The target was a nucleotidyltransferase domain-containing protein from an unclassified Roseovarius.

Target sequence: MSAVAMPRRHGAPDSERAALLATLPRPMQRLIAALASGVNPQAIDIFGSRVTGLARTGSDIDLILLIPGAKVDIDTRKEAGAITCNSHVGADVLLVTEAQFKARTAAPLSFLGSIKPKQVF

Starting minibinder sequence: MPEYDEEVFQSFREMAEENRESARRHERDGRGERIVLKFAFSVAFEYGLTKEEKRELYRRFREIFREVIN

Predicted starting complex, target first:
């Protein structure tokens, strides 16, 4: 029996996601919660220094939001931008649909294929 | 025509207009440029834009930001 491919960033157990979320500073936890409720993404992943363990006090948080549908629409872009701006948290909030994600990971040196994002929502 | 459409600029304009006080606070704190760069980075990531296309996108977002907060 071949190993079943692990769900990459979108199949993590609720307890694992909650535990990872809890490791973040509270303003970042609040930002992620606000994005989850306001944007209603299929998932939110973190990547970058907060995943690698190299984060310093004051480091930005890097987030990927998985957006349903064929493309990221104007209302979704606006809402994510507004939530992030109003949070005053230094954050890179990247929006991607599943189709866009697949297209971006098909390249040999794709950014998404190299960064190992971890799901927190 | 770029791969992205004009709605990306409208979304940025509306976000900034609807949250003008927060945007102005960022500008006063020396963080206005970060708003522009981060929004541009997100769009450039979404569409897989080249470095040159990203720079043009940034210029346009920066112009919008300046219009909105003044």
């Amino acid at each position: 029996m071949s190993a079943v491919a692990m769900p990459r960033r979108h199949g993590a157990p609720d307890s694992e996601r909650a535990a990872l979320l809890a490791t973040l500073p509270r303003p970042m936890q609040r930002l992620i919660a606000a994005l989850a409720s306001g944007v209603n993404p299929q998932a939110i992943d973190i990547f970058g220094s907060r995943v690698t363990g190299l984060a310093r006090t004051g480091s930005d948080i890097d987030l990927i939001l998985l957006i349903p549908g064929a493309k990221v629409d104007i209302d979704t872009r606006k809402e994510a931008g507004a939530i992030t701006c109003n949070s005053h948290v230094g954050a890179d909030v990247l929006l991607v649909t599943e189709a866009q994600f697949k297209a971006r990971t098909a390249a040999p040196l794709s950014f998404l294929g190299s960064i190992k994002p971890k799901q927190v929502f | 025509m770029p791969e992205y459409d004009e709605e990306v600029f409208q979304s940025f304009r509306e976000m900034a207009e609807e949250n003008r006080e927060s945007a102005r606070r960022h500008e006063r704190d020396g963080r206005g440029e970060r708003i522009v760069l981060k929004f541009a980075f997100s769009v450039a990531f979404e569409y897989g834009l080249t470095k040159e296309e990203k720079r043009e996108l940034y210029r346009r977002f920066r112009e919008i930001f300046r219009e909105v907060i003044n």

All structures and effects described here were predicted by computation, and none was measured.

## Mutant 1: S11A

Ser11, in the binder's first helix, lay against target Ile74 and Arg77. Introduced into the starting design, S11A produced a gain in predicted binding and gave the current lead. Alanine kept both contacts. It probably suited the nonpolar parts of these side chains better than a hydroxyl did, and it also favors helices.

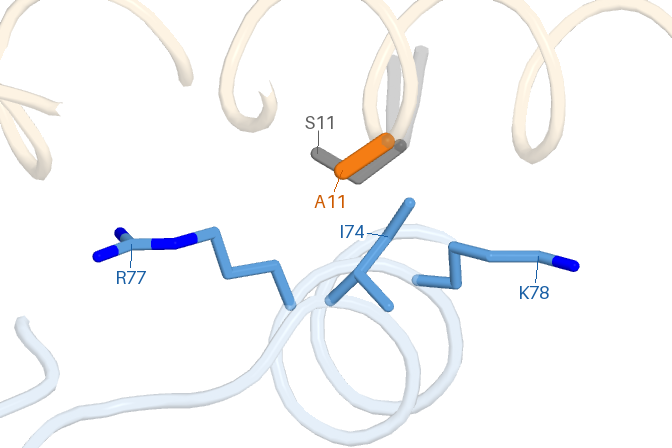
S11A beside target Ile74, Arg77 and Lys78, with the old side chain gray, the new one orange and target residues blue. Dashes in these pictures mark polar contacts in a single prediction; the text counts only contacts that most of the models share.

## Mutant 2: S22N

Binder Ser22, further along that helix, hydrogen-bonded to target Asn86. S22N was likely a major setback. The mutant could not be placed reliably on the target, so crowding by the larger amide remained only a possible cause.

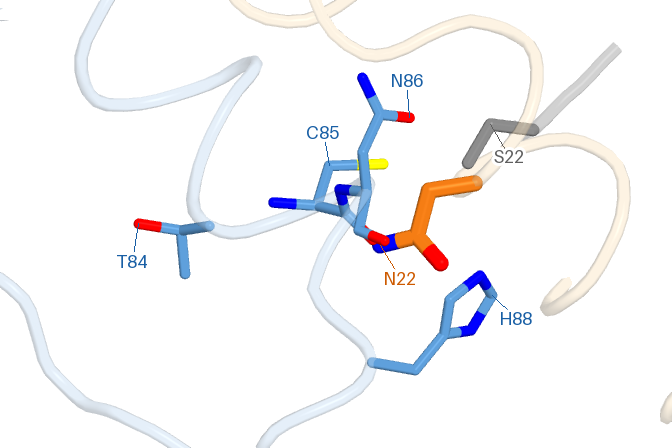
S22N, overlaid on the earlier pose, near target Cys85, Asn86 and His88.

## Mutant 3: E7A, V8K, F45L, E46Q

In the binder's first helix, Glu7 paired with target Lys71 and touched Ile74, while Val8 met Arg77. In the second, Phe45 rested on target Leu94, Val96, Phe111 and Leu112, and Glu46 paired with Arg77 and touched Val72 and Gln100. With all four mutations, predicted engagement was severely impaired, and no dependable complex emerged. Removing salt-bridging charges, shrinking a hydrophobic anchor and placing lysine beside arginine could each have contributed.

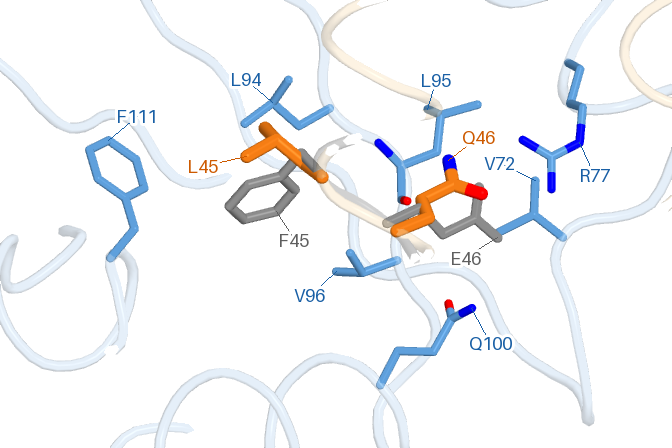
E46Q and F45L, overlaid on the earlier pose, among target Val72, Arg77, Leu94, Val96 and Phe111.

## Mutant 4: F41R

Binder Phe41, in the second helix, lay across target Asp92 and Leu94. The computed effect of F41R was improved engagement, and this mutant became the current lead. Arginine formed salt bridges with target Asp62 and Asp92, although binder Arg34 lost its bridge to Asp60. A cation presumably matched these acidic strand residues better than an aromatic ring had.

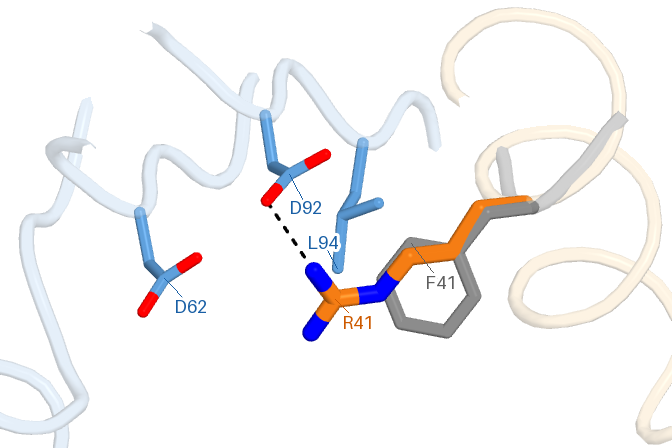
F41R beside target Asp62, Asp92 and Leu94.

## Mutant 5: Y47F, E63A

Binder Tyr47 only grazed target Arg77 and Gln100, and Glu63, in the third helix, had no lasting contact with the target. The Y47F/E63A form was predicted to grip more tightly, and both mutations were carried forward. Neither position gained a partner, and binder Phe45 lost touch with target Phe111, so the contacts did not explain the gain.

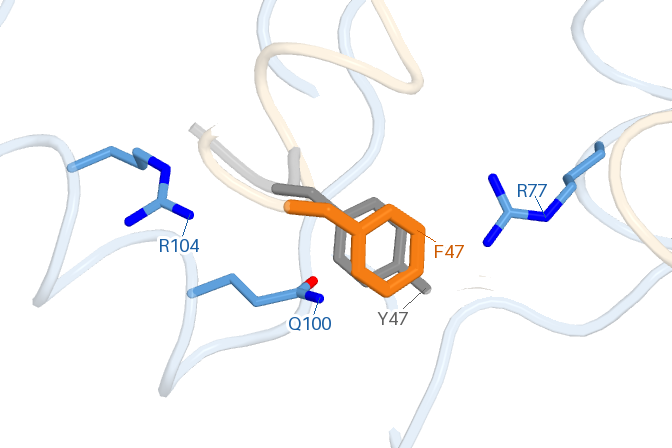
Y47F near target Arg77, Gln100 and Arg104.

## Mutant 6: S22N

S22N was tried on the updated lead, where binder Ser22 still bonded to target Asn86. As a result of the mutation, predicted affinity decreased. Asparagine kept the bond, but binder His26 stopped resting on target Cys85, while Phe45 regained Phe111. The longer side chain may have nudged this end of the helix away.

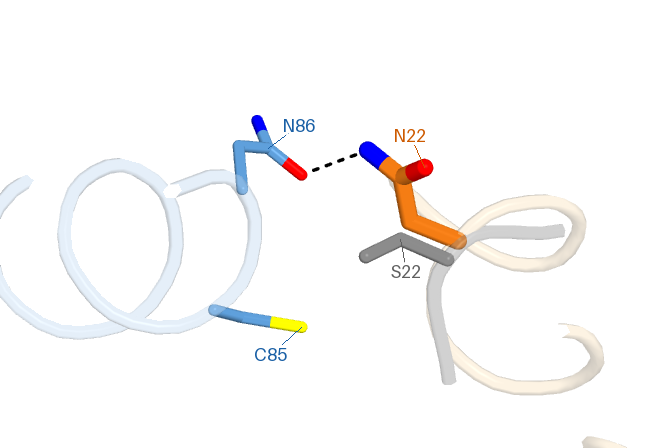
S22N beside target Cys85 and Asn86.

## Mutant 7: G48D

Binder Gly48, in the loop after the second helix, brushed target Arg104. Introduced into the current lead, G48D produced a loss in modelled binding. Aspartate formed no salt bridge with that arginine. The binder's second helix gained contacts with target Arg77 and Asp92, but Glu7, Val8 and Gln10 in the first lost theirs with Lys71, Arg77 and Ile74, suggesting an unfavorable trade.

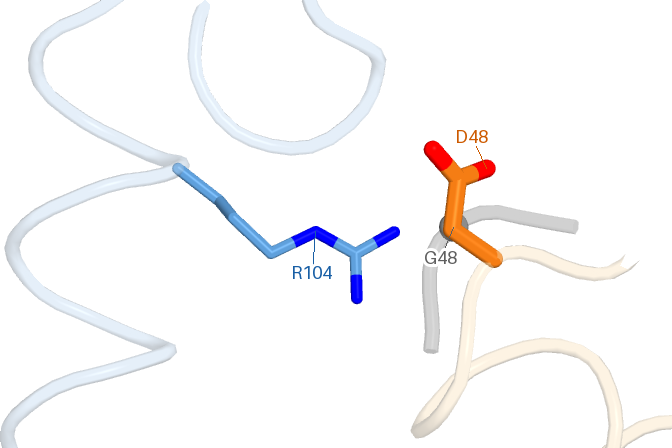
G48D near target Arg104.

## Mutant 8: A11E, A23K, R41M, G48Q

Binder Ala11 sat against target Ile74 and Arg77, Arg41 paired with Asp92, and Gly48 skimmed Arg104. Ala23 had no regular partner. Together, these mutations were likely a serious setback, and the binding mode was left uncertain. Crowding at binder position 11 and the lost charge at 41 were plausible causes, though neither was isolated.

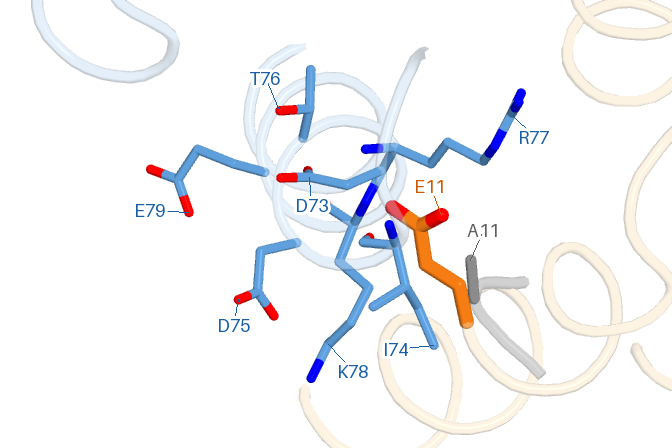
A11E, overlaid on the earlier pose, beside target Ile74, Arg77, Lys78 and their neighbors.

## Mutant 9: M15D

Binder Met15 covered Lys78, Gly81 and Ala82 on a target helix. Once the binder took on M15D, its predicted engagement was badly impaired, with no credible docking arrangement. Glycine and alanine leave a shallow nonpolar surface that methionine can cover. A short, charged aspartate would probably leave it bare and be costly to strip of water.

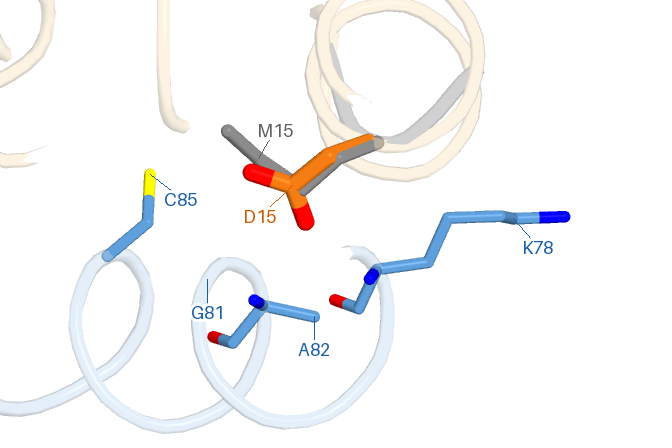
M15D, overlaid on the earlier pose, facing target Lys78, Gly81, Ala82 and Cys85.

## Mutant 10: E46N

Binder Glu46 made a salt bridge with target Arg77 and touched Val72 and Gln100. The computed effect of E46N was sharply reduced engagement. Asparagine touched Arg77 and bonded to the backbone of target Leu95, but the bridge was gone, as were several contacts at the start of the binder's first helix. Glutamate's charge and reach may have steadied Arg77, which both binder helices used.

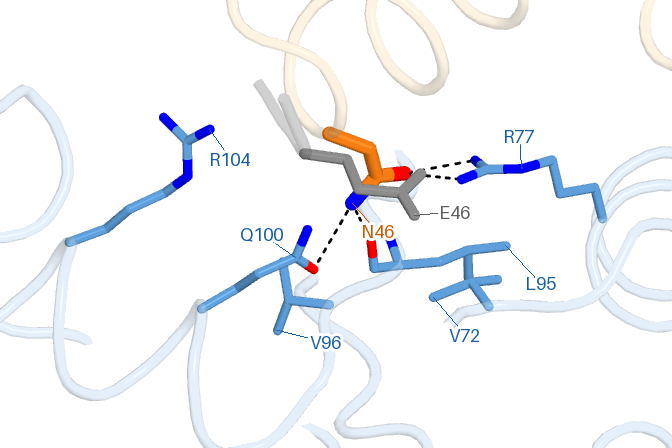
E46N among target Val72, Arg77, Leu95 and Gln100.

## Mutant 11: H26L, G48D

Binder His26 rested on target Cys85 and hydrogen-bonded to its backbone, while Gly48 lay at the edge of Arg104. The H26L/G48D form was predicted to grip far less tightly. Leucine touched target His88 but could not supply the hydrogen bond, and this time binder Asp48 did pair with Arg104. Since G48D alone had cost less, losing the histidine probably deepened the loss.

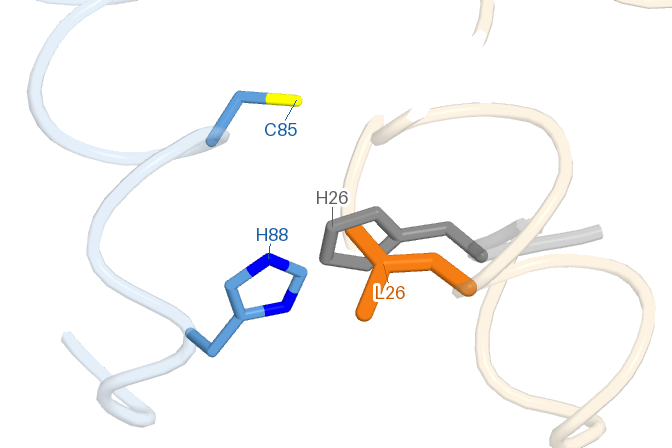
H26L beside target Cys85 and His88.

## Mutant 12: E7F, E18T, K38R, R41G

Binder Glu7, Glu18, Lys38 and Arg41 formed salt bridges with target Lys71, Lys78, Asp60 and Asp92, respectively. Lys38 also bonded to the backbone of target Ala91. As a result of these mutations, predicted affinity fell steeply, and the model settled on no trustworthy complex. Most of those charges had been removed and glycine may have weakened the second helix, but blame could not be apportioned.

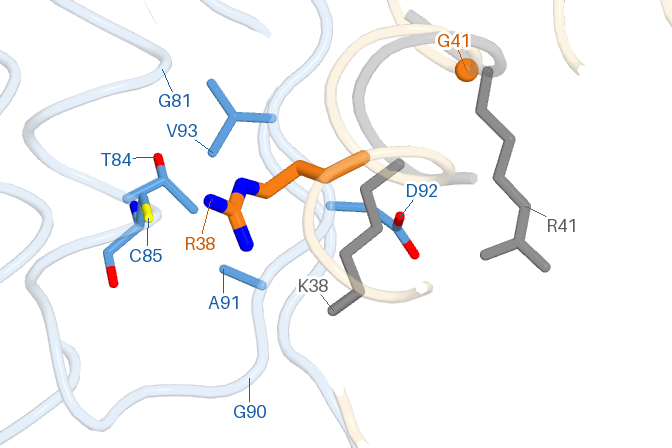
K38R and R41G, overlaid on the earlier pose, near target Thr84, Ala91 and Asp92.

## Mutant 13: E14D, A23L, S42M, G48D

Binder Glu14 paired with target Lys78, Ala23 had no steady partner, and Gly48 grazed Arg104. Ser42 touched target Leu94 and bonded to the backbone of Val93 and Leu95. Introduced into the current lead, this set produced a gain in predicted binding, and all four mutations were retained.

Asp14 kept its bridge, Leu23 reached target Cys85, and Asp48 leaned on Arg104. Met42 exchanged the serine's hydrogen bonds for nonpolar contact with target Ala80, Val93 and Leu95. Binder Met15 also reached Cys85, while Lys38 lost Asp60. Added hydrophobic burial was a reasonable explanation, but no single mutation could be credited, and G48D had been unfavorable alone.

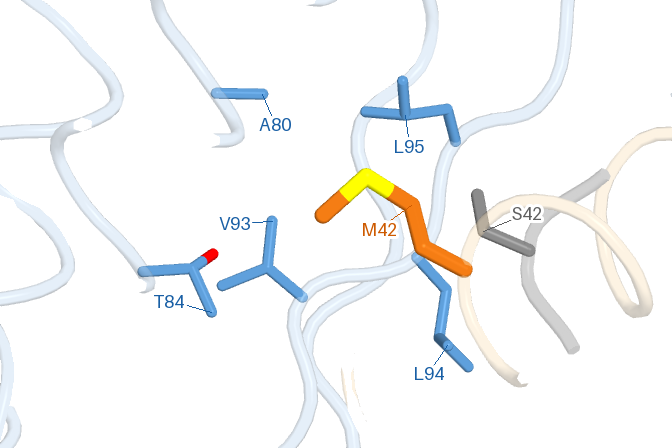
S42M among target Ala80, Thr84, Val93, Leu94 and Leu95.

## Mutant 14: A11V, E18K, L23Q, R41F

Binder Ala11 met target Ile74 and Arg77, Glu18 paired with Lys78, Leu23 touched Cys85, and Arg41 bridged Asp62 and Asp92. The combination was likely a large setback, and its position on the target was unresolved. It undid the favorable F41R, put a positive charge opposite Lys78, branched a small side chain and made a nonpolar one polar, any of which might have mattered.

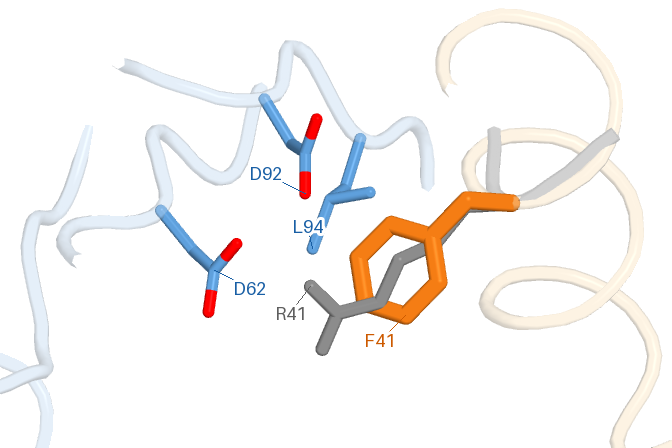
R41F, overlaid on the earlier pose, beside target Asp62, Asp92 and Leu94.

## Mutant 15: E18G

Binder Glu18 formed a salt bridge with target Lys78. With E18G, predicted engagement was roughly preserved, and the current lead stood. Glycine made no lasting contact, and binder Arg41 lost its link to target Asp62. The Glu18 bridge was apparently dispensable, perhaps because binder Asp14 also paired with Lys78.

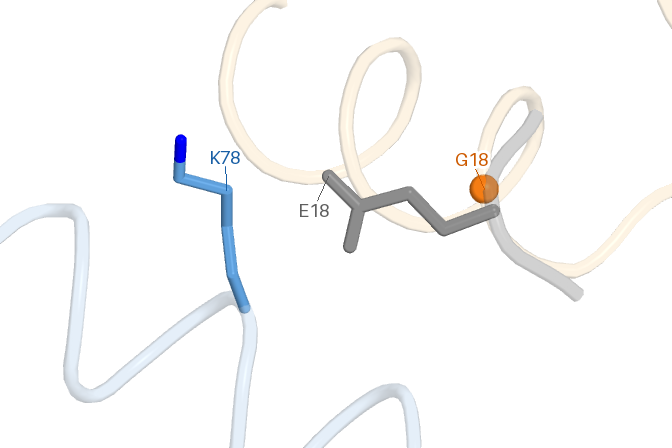
E18G near target Lys78.

## Mutant 16: E18G, H26L

Here E18G, at the partner of target Lys78, was combined with H26L, at the histidine bonded to the backbone of target Cys85. The computed effect was greatly reduced engagement. The binder shifted, leaving Gly18 and Leu26 in only glancing contact with target Gln100 and Val93, and binder Met15 and Ser22 lost Cys85. Because E18G alone had been tolerated, this implicated H26L and suggested that the histidine helped position the helix.

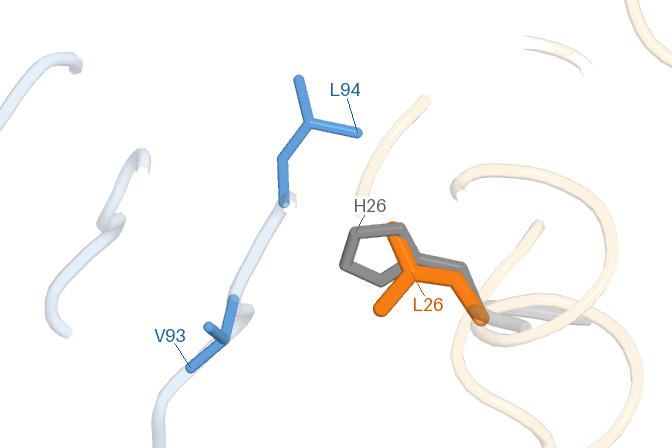
H26L near target Val93 and Leu94, with the old binder overlaid on the new pose.

## Mutant 17: H26L, V36F

Binder His26 bonded to the backbone of target Cys85, whereas Val36, in the second helix, had no consistent target contact. The H26L/V36F form was expected to grip much less tightly and yielded no convincing complex. This agreed with the other H26L mutants, although the bulky phenylalanine might also have disturbed the binder's fold.

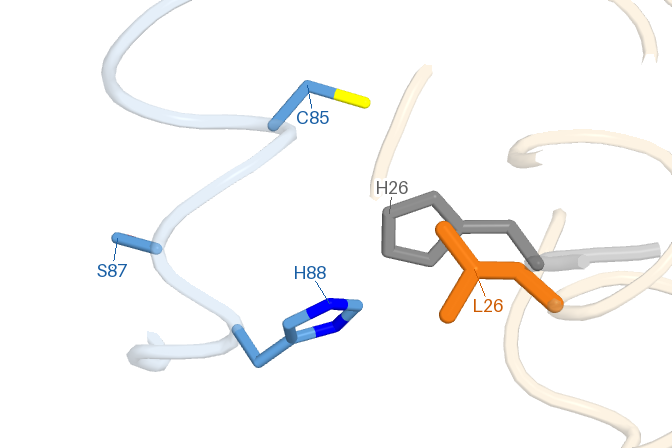
H26L near target Cys85, Ser87 and His88.

## Mutant 18: D14E, V43I

Binder Asp14 lay against target Lys78 and paired with it, while Val43 had no stable partner. After D14E and V43I, predicted affinity held about level, and neither was adopted. Glu14 kept the bridge and Ile43 reached target Arg77, but binder Val8 and Ala11 lost that arginine. These and other exchanges seemed to cancel.

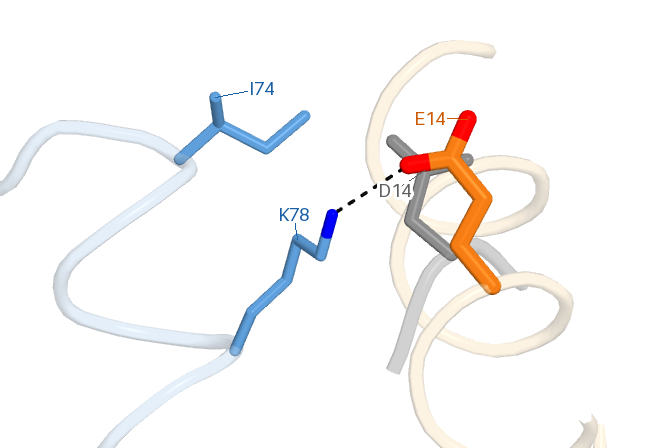
D14E beside target Ile74 and Lys78.

## The final design and the target's preferences

Mutant 13 was the best design, with a confidently modelled interface and far better predicted binding than the start. It carried S11A, E14D, A23L, F41R, S42M, Y47F, G48D and E63A.

Final sequence: MPEYDEEVFQAFRDMAEENRESLRRHERDGRGERIVLKFARMVAFEFDLTKEEKRELYRRFRAIFREVIN

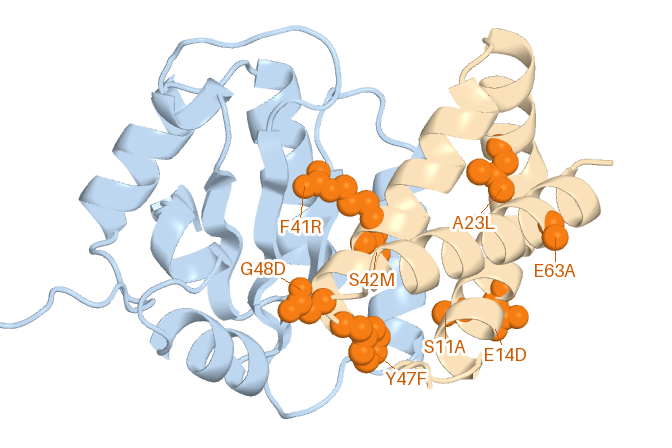
The final complex, with the target pale blue, the binder pale orange and side chains that differ from the start as orange spheres.

Along the binder's first helix, the predictions favored a small alanine at 11 against target Ile74 and Arg77, and nonpolar methionine at 15 over Gly81, Ala82 and Cys85. They also favored a compact serine at 22 for Asn86 and a hydrogen-bonding histidine at 26 for the Cys85 backbone. Either acid appeared to serve at 14 opposite Lys78, and Glu18 was expendable while Asp14 was present.

Along the second helix, they favored arginine at 41 for target Asp62 and Asp92, and glutamate at 46 for Arg77. Binder Phe45 on the hydrophobic patch around target Leu94, Phe111 and Leu112, Met42 against Ala80, Val93 and Leu95, and Leu23 on Cys85 added nonpolar contact, though none was tested alone.

The predictions argued against aspartate at binder position 15, asparagine at 22 or 46, and aspartate at 48 by itself. On evidence from combined mutations, they also disfavored leucine at 26, larger side chains at 11 and loss of the positive charge at 41.